The target is the bacterial RNA-binding protein KhpA: MEKELVAYVAQALVDNPEAVEVAVIEGEKSTILELRVAPDDIGKVIGKHGRIAKSLRTILSAASTKSGKRVVLEILD

The starting antibody Fv, numbered sequentially along each chain (H: for heavy, L: for light, with target residues unprefixed): VH: QVQLVQSGAEVKKPGASVKVSCKASGYNFRLGPHHWVRQAPGQGLEWMGYINLLFDEIKYNEKFKGKATMTSDTSASTAYMELSSLRSDDTAVYYCARGSLAFPYRLAYWGQGTTVTVSS VL: DIVMTQSPSTLSASVGDRVTITCKASQSIGFDVAWYQQKPGKAPKLLISDADILQSGVPSRFSGSGSGTEFTLTISSLQPDDFATYFCQQAYDDPVTFGQGTKLEIK

Computed backbone of the complex, before any changes:
């Protein structure tokens, strides 16, 4: 669910939605979502002052409360 | 692998200036903000500011405006910090550090530090 | 500016002890806290991000907890390599601010 949320939002923000990839790395206490986008789209998912990435992180934290595992967003270059 | 290699130690007299370099490798230099952090002898860490090339942004801690000037050379993958009108209380170790893309203030990678000593 | 108040300033402990270092933020910062270890003459090393996410290569005896305004770093069984200075840092907003540090010394 969180993976699909990140992918949906990223695809809506970028110029090349076909390049959007989200990988899931499961840990004991946390799940890491690794977002990749086209290089020219990196700024579009981060936002000035990191505002977009920060908002995504807040939403993912709220959505993951039931599992007891935190979901952490990473954006890869 | 990500590496930040800083220029060597400097000894300066009051009133002089110094320019510290931080050569980056192992990542796209335009991505992730480049931070400068100082540590006076026996003291804690103080954030001086960053350059975020992705958004053509330079942000200074108000405390260091007029003292520090941050620049970069993307062709050399090198960040610079110049300190002007040096005083003895500018004596410190100066670190460069790289923020991550999603968390620009998370300082995962640090240079080895450059000691600047200001003495008469 | 967000003020990070760290306690204690100095902590004396023995190998095998459990130690806890606390950090209080002057406003709610969610989970946006990082913890760093610094040994004399070396750059800080990131141990924990996002209040409780252990960084790669960091021993599992290190853990973090907290949210909002209060955060802790815990070392469950102190080893000789752990004697160092520890800093908390808010990663929420500029200007970036650090706690004043906790020097962990051999008793």
């Amino acid at each position: 669910m969180e993976k699909e949320l990140v992918a949906y939002v990223a695809q809506a923000l970028v110029d090349n939605p076909e390049a959007v990839e989200v990988a899931v790395i499961e840990g004991e206490k946390s799940t890491i979502l690794e977002l990749r986008v086209a290089p020219d789209d990196i700024g579009k998912v981060i936002g000035k002052h990191g505002r977009i990435a920060k908002s995504l992180r807040t939403i993912l934290s709220a959505a993951s409360t039931k599992s007891g595992k935190r979901v952490v967003l990473e954006i890869l270059d | 692998q990500v590496q930040l290699v800083q220029s060597g130690a400097e000894v300066k007299k009051p009133g002089a200036s110094v320019k510290v370099s931080c050569k980056a490798s192992g990542y796209n230099f335009r991505l992730g903000p480049h931070h400068w952090v100082r540590q006076a002898p026996g003291q804690g860490l103080e954030w001086m500011g960053y350059i975020n090339l992705l958004f053509d942004e330079i942000k200074y801690n108000e405390k260091f405006k007029g003292k520090a000037t941050m620049t970069s050379d993307t062709s050399a993958s090198t960040a610079y910090m110049e300190l002007s009108s040096l005083r003895s209380d500018d004596t410190a170790v100066y670190y460069c550090a790289r923020g991550s893309l999603a968390f620009p203030y998370r300082l995962a990678y640090w240079g080895q530090g450059t000691t600047v000593t200001v003495s008469s | 500016d967000i003020v990070m108040t760290q306690s204690p300033s100095t902590l004396s402990a023995s190998v095998g002890d459990r130690v806890t270092i606390t950090c209080k933020a002057s406003q709610s910062i969610g989970f946006d806290v990082a913890w760093y270890q610094q040994k004399p003459g070396k750059a800080p090393k990131l141990l924990i991000s996002d209040a409780d996410i252990l960084q790669s290569g960091v021993p599992s005896r290190f853990s973090g907890s907290g949210s909002g305004t209060e955060f802790t770093l815990t070392i469950s069984s102190l080893q000789p390599d752990d004697f160092a200075t520890y800093f908390c840092q808010q990663a929420y907003d500029d200007p970036v601010t650090f706690g004043q540090g906790t020097k962990l010394e051999i008793k």

All structures and binding effects described here are computed predictions, not laboratory measurements.

## Variant 1: L:D52S

Is the L:D52S variant predicted to bind more strongly than the starting design?

Result: No, the two are about equivalent. In CDR-L2, L:D52 forms a salt bridge with the target's R70, which serine replaces with a hydrogen bond. A neutral polar partner appears to be enough here. The starting design remains the incumbent, the best so far.

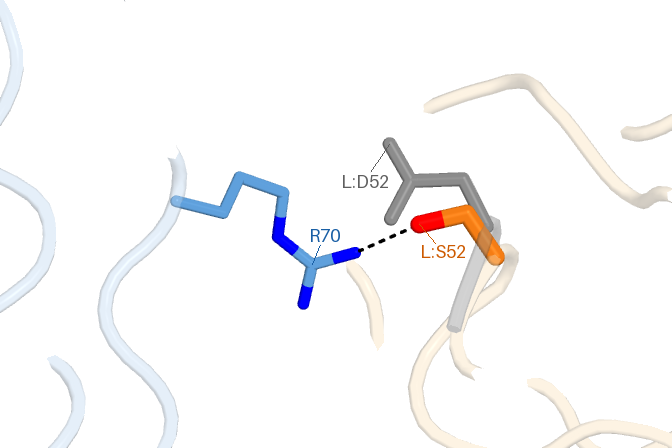
L:D52S beside R70, with the old side chain in gray, the new one in orange and the target in blue. Here and below, any dashes link polar atoms that lie close in one sampled model; only those that persist from model to model count as bonds in the text.

## Variant 2: H:L101F

Does H:L101F improve the modelled fit to the target?

Result: No, predicted binding worsens greatly. In CDR-H3, H:L101 rests against I46, I75, L76 and D77, a largely hydrophobic patch. The phenylalanine variant cannot be placed reliably, so its contacts are unknown, but the rigid ring may be too bulky.

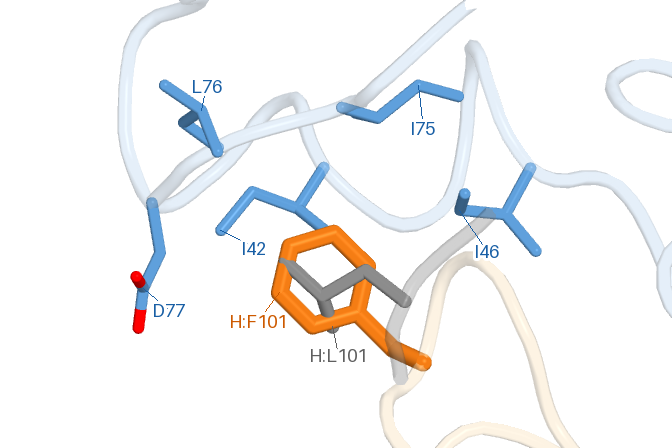
H:L101F with target residues I42, I46, I75, L76 and D77.

## Variant 3: L:D32Q

Can L:D32Q be regarded as beneficial for engaging the target?

Result: No, it is predicted to be detrimental. L:D32, in CDR-L1, only grazes K54, and glutamine leaves the binding geometry uncertain. So faint a contact does not explain the loss.

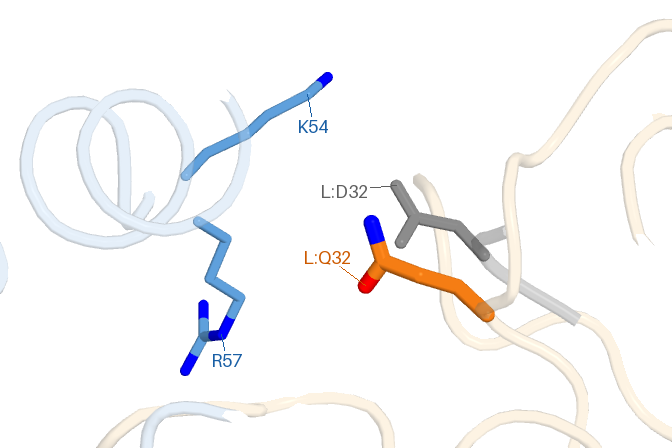
L:D32Q with target residues K54 and R57.

## Variant 4: L:Y92E

What's L:Y92E likely to do to binding?

Result: Likely nothing. L:Y92, in CDR-L3, lies against K54 and makes a backbone hydrogen bond to it. Glutamate trades both contacts for a salt bridge to the same lysine, apparently an even exchange.

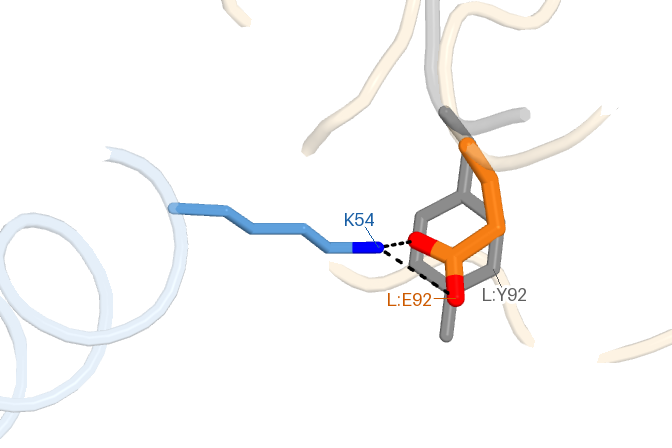
L:Y92E beside the target's K54.

## Variant 5: H:L101Q

Does the H:L101Q variant gain or lose affinity?

Result: It loses a great deal of predicted affinity. Glutamine puts a polar amide where leucine meets I46 and I75, and no dependable complex emerges. Taken with the phenylalanine variant, this suggests that the patch needs both leucine's shape and its hydrophobicity.

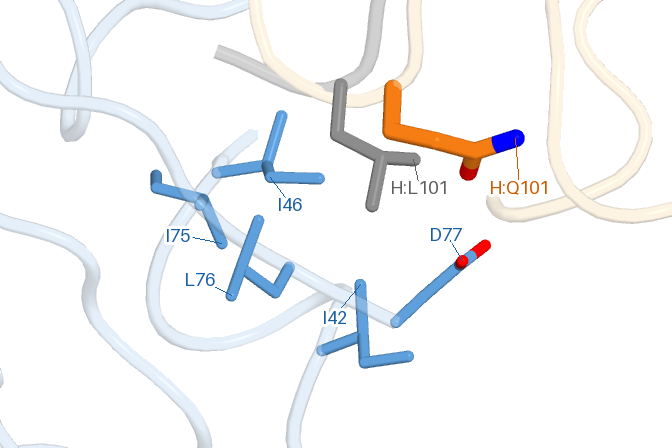
H:L101Q with target residues I42, I46, I75, L76 and D77.

## Variant 6: L:D52E

Is the L:D52E variant a stronger binder than the incumbent?

Result: No, it is predicted to be equivalent. Glutamate keeps the salt bridge with R70, and its extra reach brings no evident advantage. The starting design is still the incumbent.

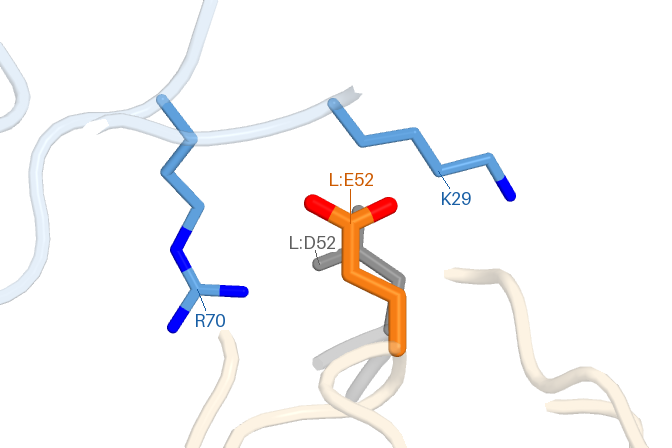
L:D52E with target residues K29 and R70.

## Variant 7: H:F103N

Does H:F103N improve complementarity at the interface?

Result: Yes, predicted binding improves greatly. H:F103, in CDR-H3, contacts R57 and V72, whereas asparagine keeps only R57. Elsewhere, H:E57 now packs against H49, H:P104 against G50 and L:F31 against S61, while H:L101 loses L76.

The smaller, polar side chain may let the surrounding loops settle more closely onto the target. This variant becomes the incumbent.

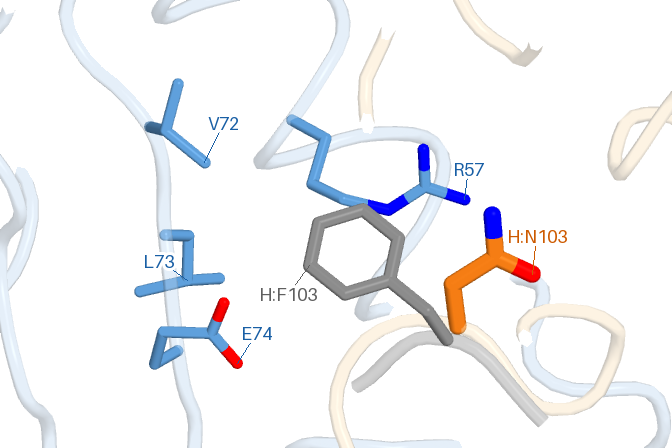
H:F103N with target residues R57, V72, L73 and E74.

## Variant 8: H:L31H

Is H:L31H beneficial for engagement of the target?

Result: No, it is inconsequential in the prediction. H:L31, in CDR-H1, touches I42 and D77. Histidine preserves both contacts and adds a hydrogen bond to D77, and H:L101 regains L76. The new bond may merely replace one to water, and the mutation is not kept.

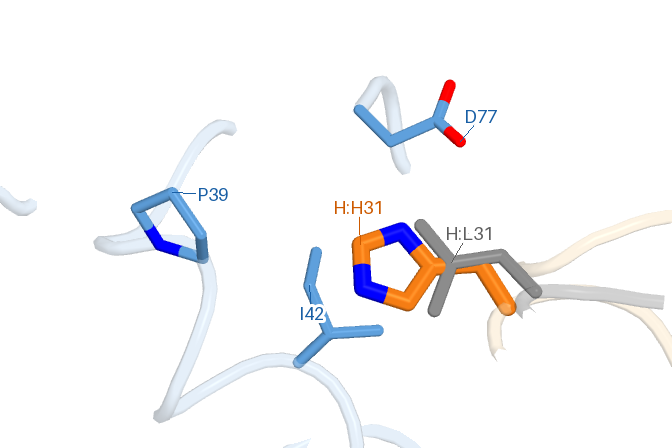
H:L31H with target residues P39, I42 and D77.

## Variant 9: H:N103Y

What's H:N103Y likely to do to binding?

Result: Likely diminish it sharply. Tyrosine still lies against R57 and adds a hydrogen bond to the L73 backbone. However, H:L101 loses D77, H:A102 loses E74 and L:F31 loses S61. As with phenylalanine, an aromatic ring here seems to hinder packing nearby.

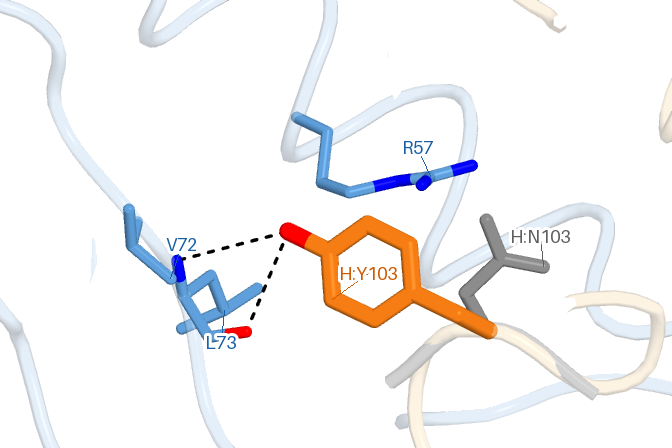
H:N103Y with target residues R57, V72 and L73.

## Variant 10: H:A102L

Does affinity rise or fall with H:A102L?

Result: Predicted affinity falls steeply. H:A102, in CDR-H3, nestles against the strand residues L73, E74 and I75 and makes a backbone hydrogen bond to R57. Leucine contacts A53, R57, L73 and I75 but gives up that bond and E74.

Its neighbors suffer too: H:L101 loses I46, H:N103 loses R57 and L:F31 loses S61. The larger side chain probably pushes the loop out of position.

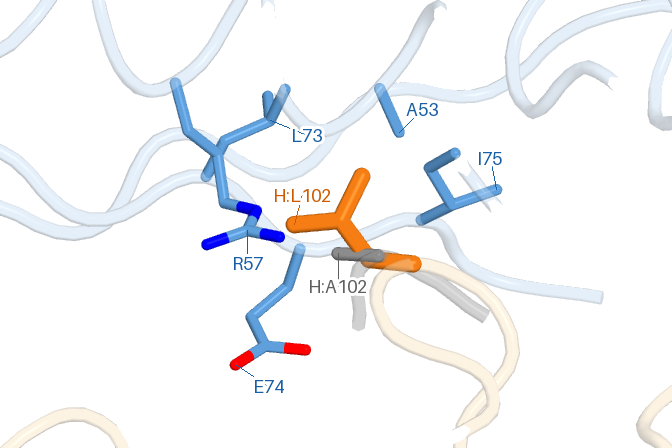
H:A102L with target residues A53, R57, L73, E74 and I75.

## Variant 11: L:Y92D

Does the L:Y92D variant bind more tightly than the incumbent?

Result: No, computed binding is about the same. Aspartate retains the backbone hydrogen bond to K54 and swaps tyrosine's packing for a salt bridge. As with glutamate, pairing with this lysine's charge offers no clear gain.

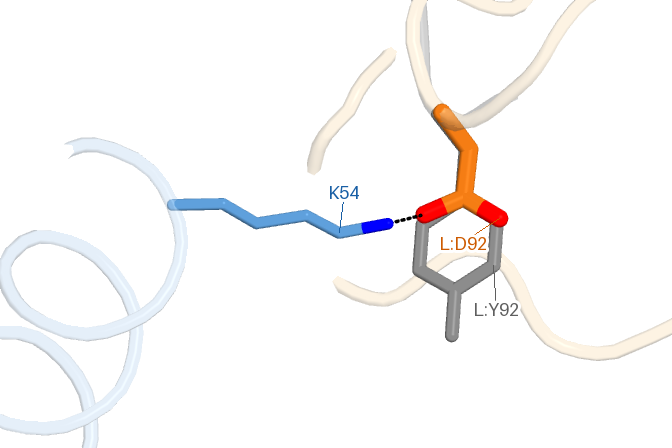
L:Y92D beside the target's K54.

## Variant 12: L:D32L

Does L:D32L make the two surfaces a better match?

Result: No, modelled binding becomes far worse. In the incumbent, L:D32 forms a salt bridge with R57. Leucine hardly reaches that arginine, and packing between L:D52 and R70 also disappears. Since glutamine also does worse than aspartate, the negative charge probably matters here.

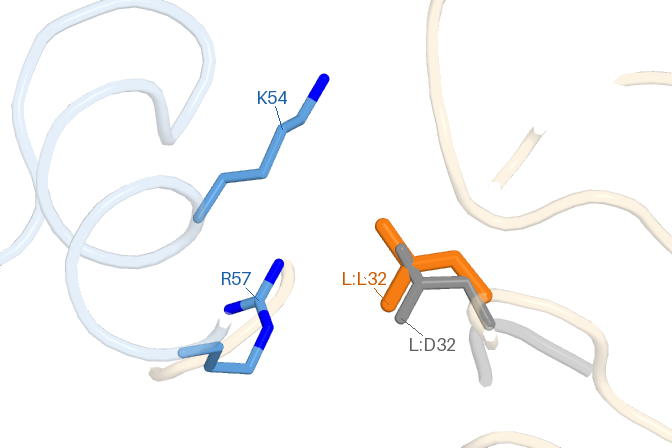
L:D32L with target residues K54 and R57.

## Variant 13: L:Q55R

Can L:Q55R be considered helpful for binding?

Result: No, it is expected to make little difference. L:Q55, in CDR-L2, has no lasting target contact, while arginine reaches E74 to form a salt bridge. The cost of ordering and desolvating a long, charged side chain may cancel the attraction. Glutamine stays.

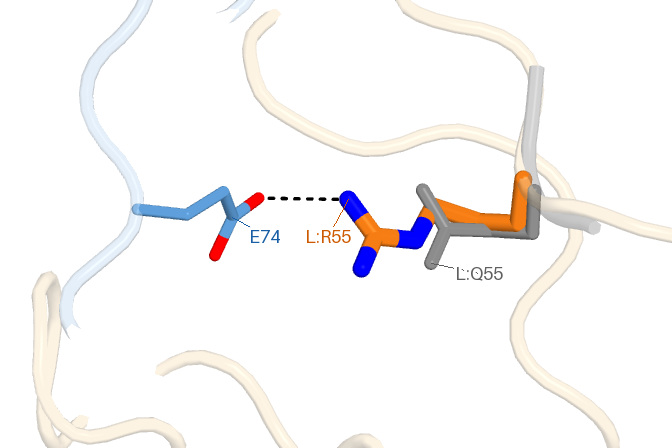
L:Q55R beside the target's E74.

## Variant 14: H:A102K

How is H:A102K likely to affect binding?

Result: It likely weakens it. Lysine keeps alanine's backbone hydrogen bond to R57 and adds a salt bridge with E74 and a hydrogen bond to the L73 backbone. H:L101 regains L76, but L:F31 stops packing against S61, as does L:D52 against R70.

Like leucine, lysine may be too large for this spot, with its polar bonds offering only partial compensation.

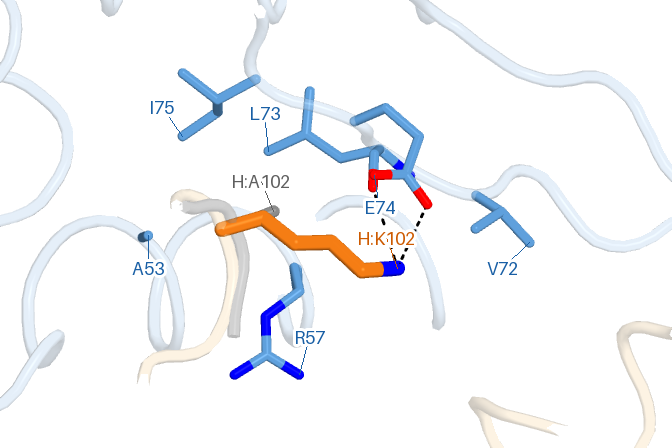
H:A102K with target residues A53, R57, V72, L73, E74 and I75.

## Variant 15: H:P104I

Does the H:P104I variant gain or lose affinity?

Result: It gains predicted affinity. H:P104, in CDR-H3, touches only G50, whereas isoleucine covers both H49 and G50 in that target loop. Meanwhile, H:L54 loses G43 and H:F55 loses I46.

The branched side chain's wider reach, or release from proline's backbone constraint, may outweigh those losses. This variant, which also carries H:F103N, becomes the incumbent.

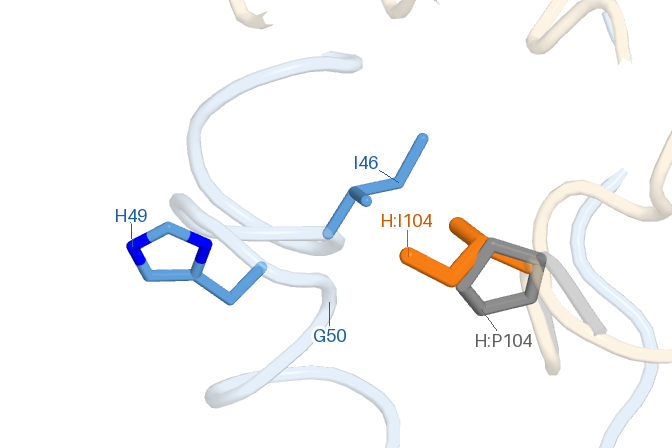
H:P104I with target residues I46, H49 and G50.

## Variant 16: L:Y92D

With H:I104 in place, does L:Y92D make a stronger binder?

Result: No, the prediction is again equivalent. Aspartate keeps the backbone hydrogen bond to K54 and replaces packing with a salt bridge, just as it does before the change at H:104.

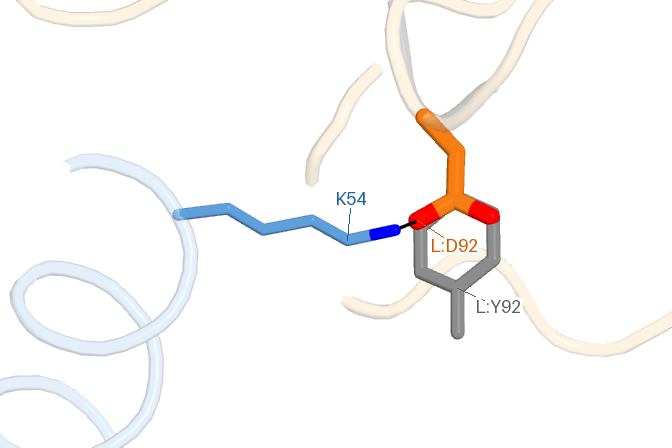
L:Y92D with target residue K54.

## Variant 17: H:F55I

Does H:F55I improve complementarity with the target?

Result: No, predicted binding worsens. At this CDR-H2 position, both side chains contact G43, G47 and K48, and in the variant H:L101 even gains I42. The contacts therefore do not explain the decline, though a flat ring may cover the glycines better than a branched chain does.

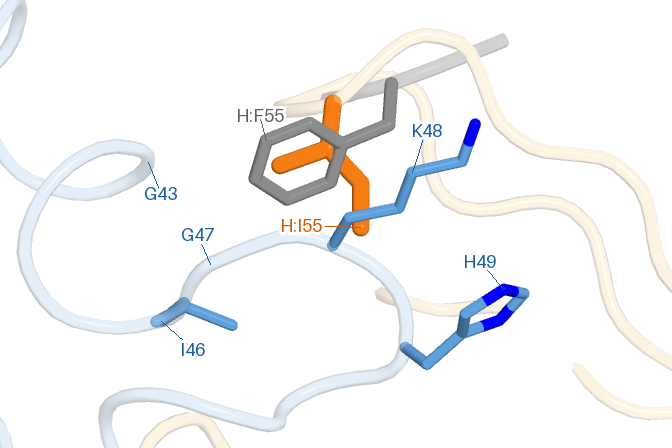
H:F55I with target residues G43, I46, G47, K48 and H49.

## Variant 18: H:A108D

Can H:A108D be regarded as beneficial for engaging the target?

Result: No, its predicted effect is negligible. Neither residue makes a persistent target contact from this CDR-H3 position. The salt bridge between H:R98 and D77 disappears at no evident cost, and the incumbent stays.

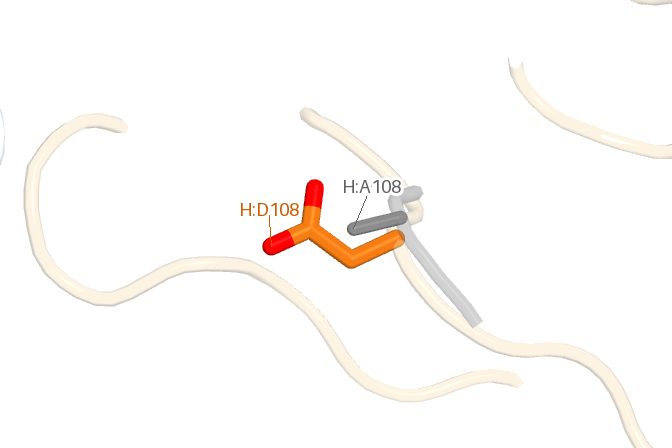
H:A108D, with no target residue near enough to be shown.

## What the predictions favor

The best design overall carries H:F103N and H:P104I: VH: QVQLVQSGAEVKKPGASVKVSCKASGYNFRLGPHHWVRQAPGQGLEWMGYINLLFDEIKYNEKFKGKATMTSDTSASTAYMELSSLRSDDTAVYYCARGSLANIYRLAYWGQGTTVTVSS VL: DIVMTQSPSTLSASVGDRVTITCKASQSIGFDVAWYQQKPGKAPKLLISDADILQSGVPSRFSGSGSGTEFTLTISSLQPDDFATYFCQQAYDDPVTFGQGTKLEIK

It is predicted to bind far better than the starting design, and its interface is modelled with confidence.

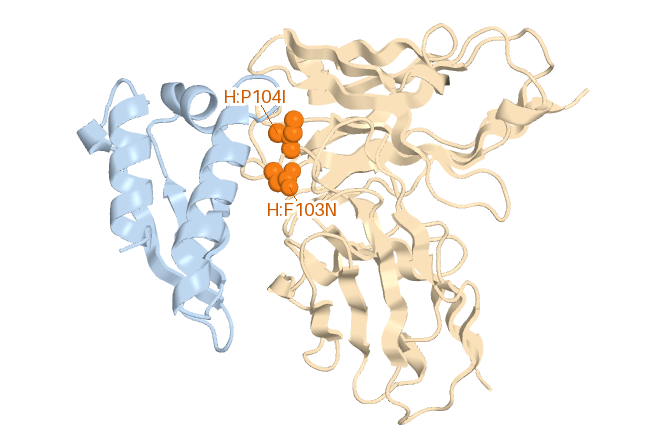
The whole final complex, with the target pale blue, the binder pale orange and the side chains that differ from the start as orange spheres.

The predictions favor a closely fitted CDR-H3: leucine at H:101 against I46 and I75, a small alanine at H:102 along the L73 to I75 strand, asparagine at H:103 beside R57, and isoleucine at H:104 over H49 and G50. Around that loop, they favor phenylalanine at H:55 against G43 and G47, and aspartate at L:32 to pair with R57.

They disfavor an aromatic or polar replacement at H:101, bulk at H:102, aromatic rings at H:103, isoleucine at H:55 and loss of the charge at L:32. Positions H:31, H:108, L:52, L:55 and L:92 tolerate the mutations tried, but new hydrogen bonds or salt bridges there bring no clear predicted gain.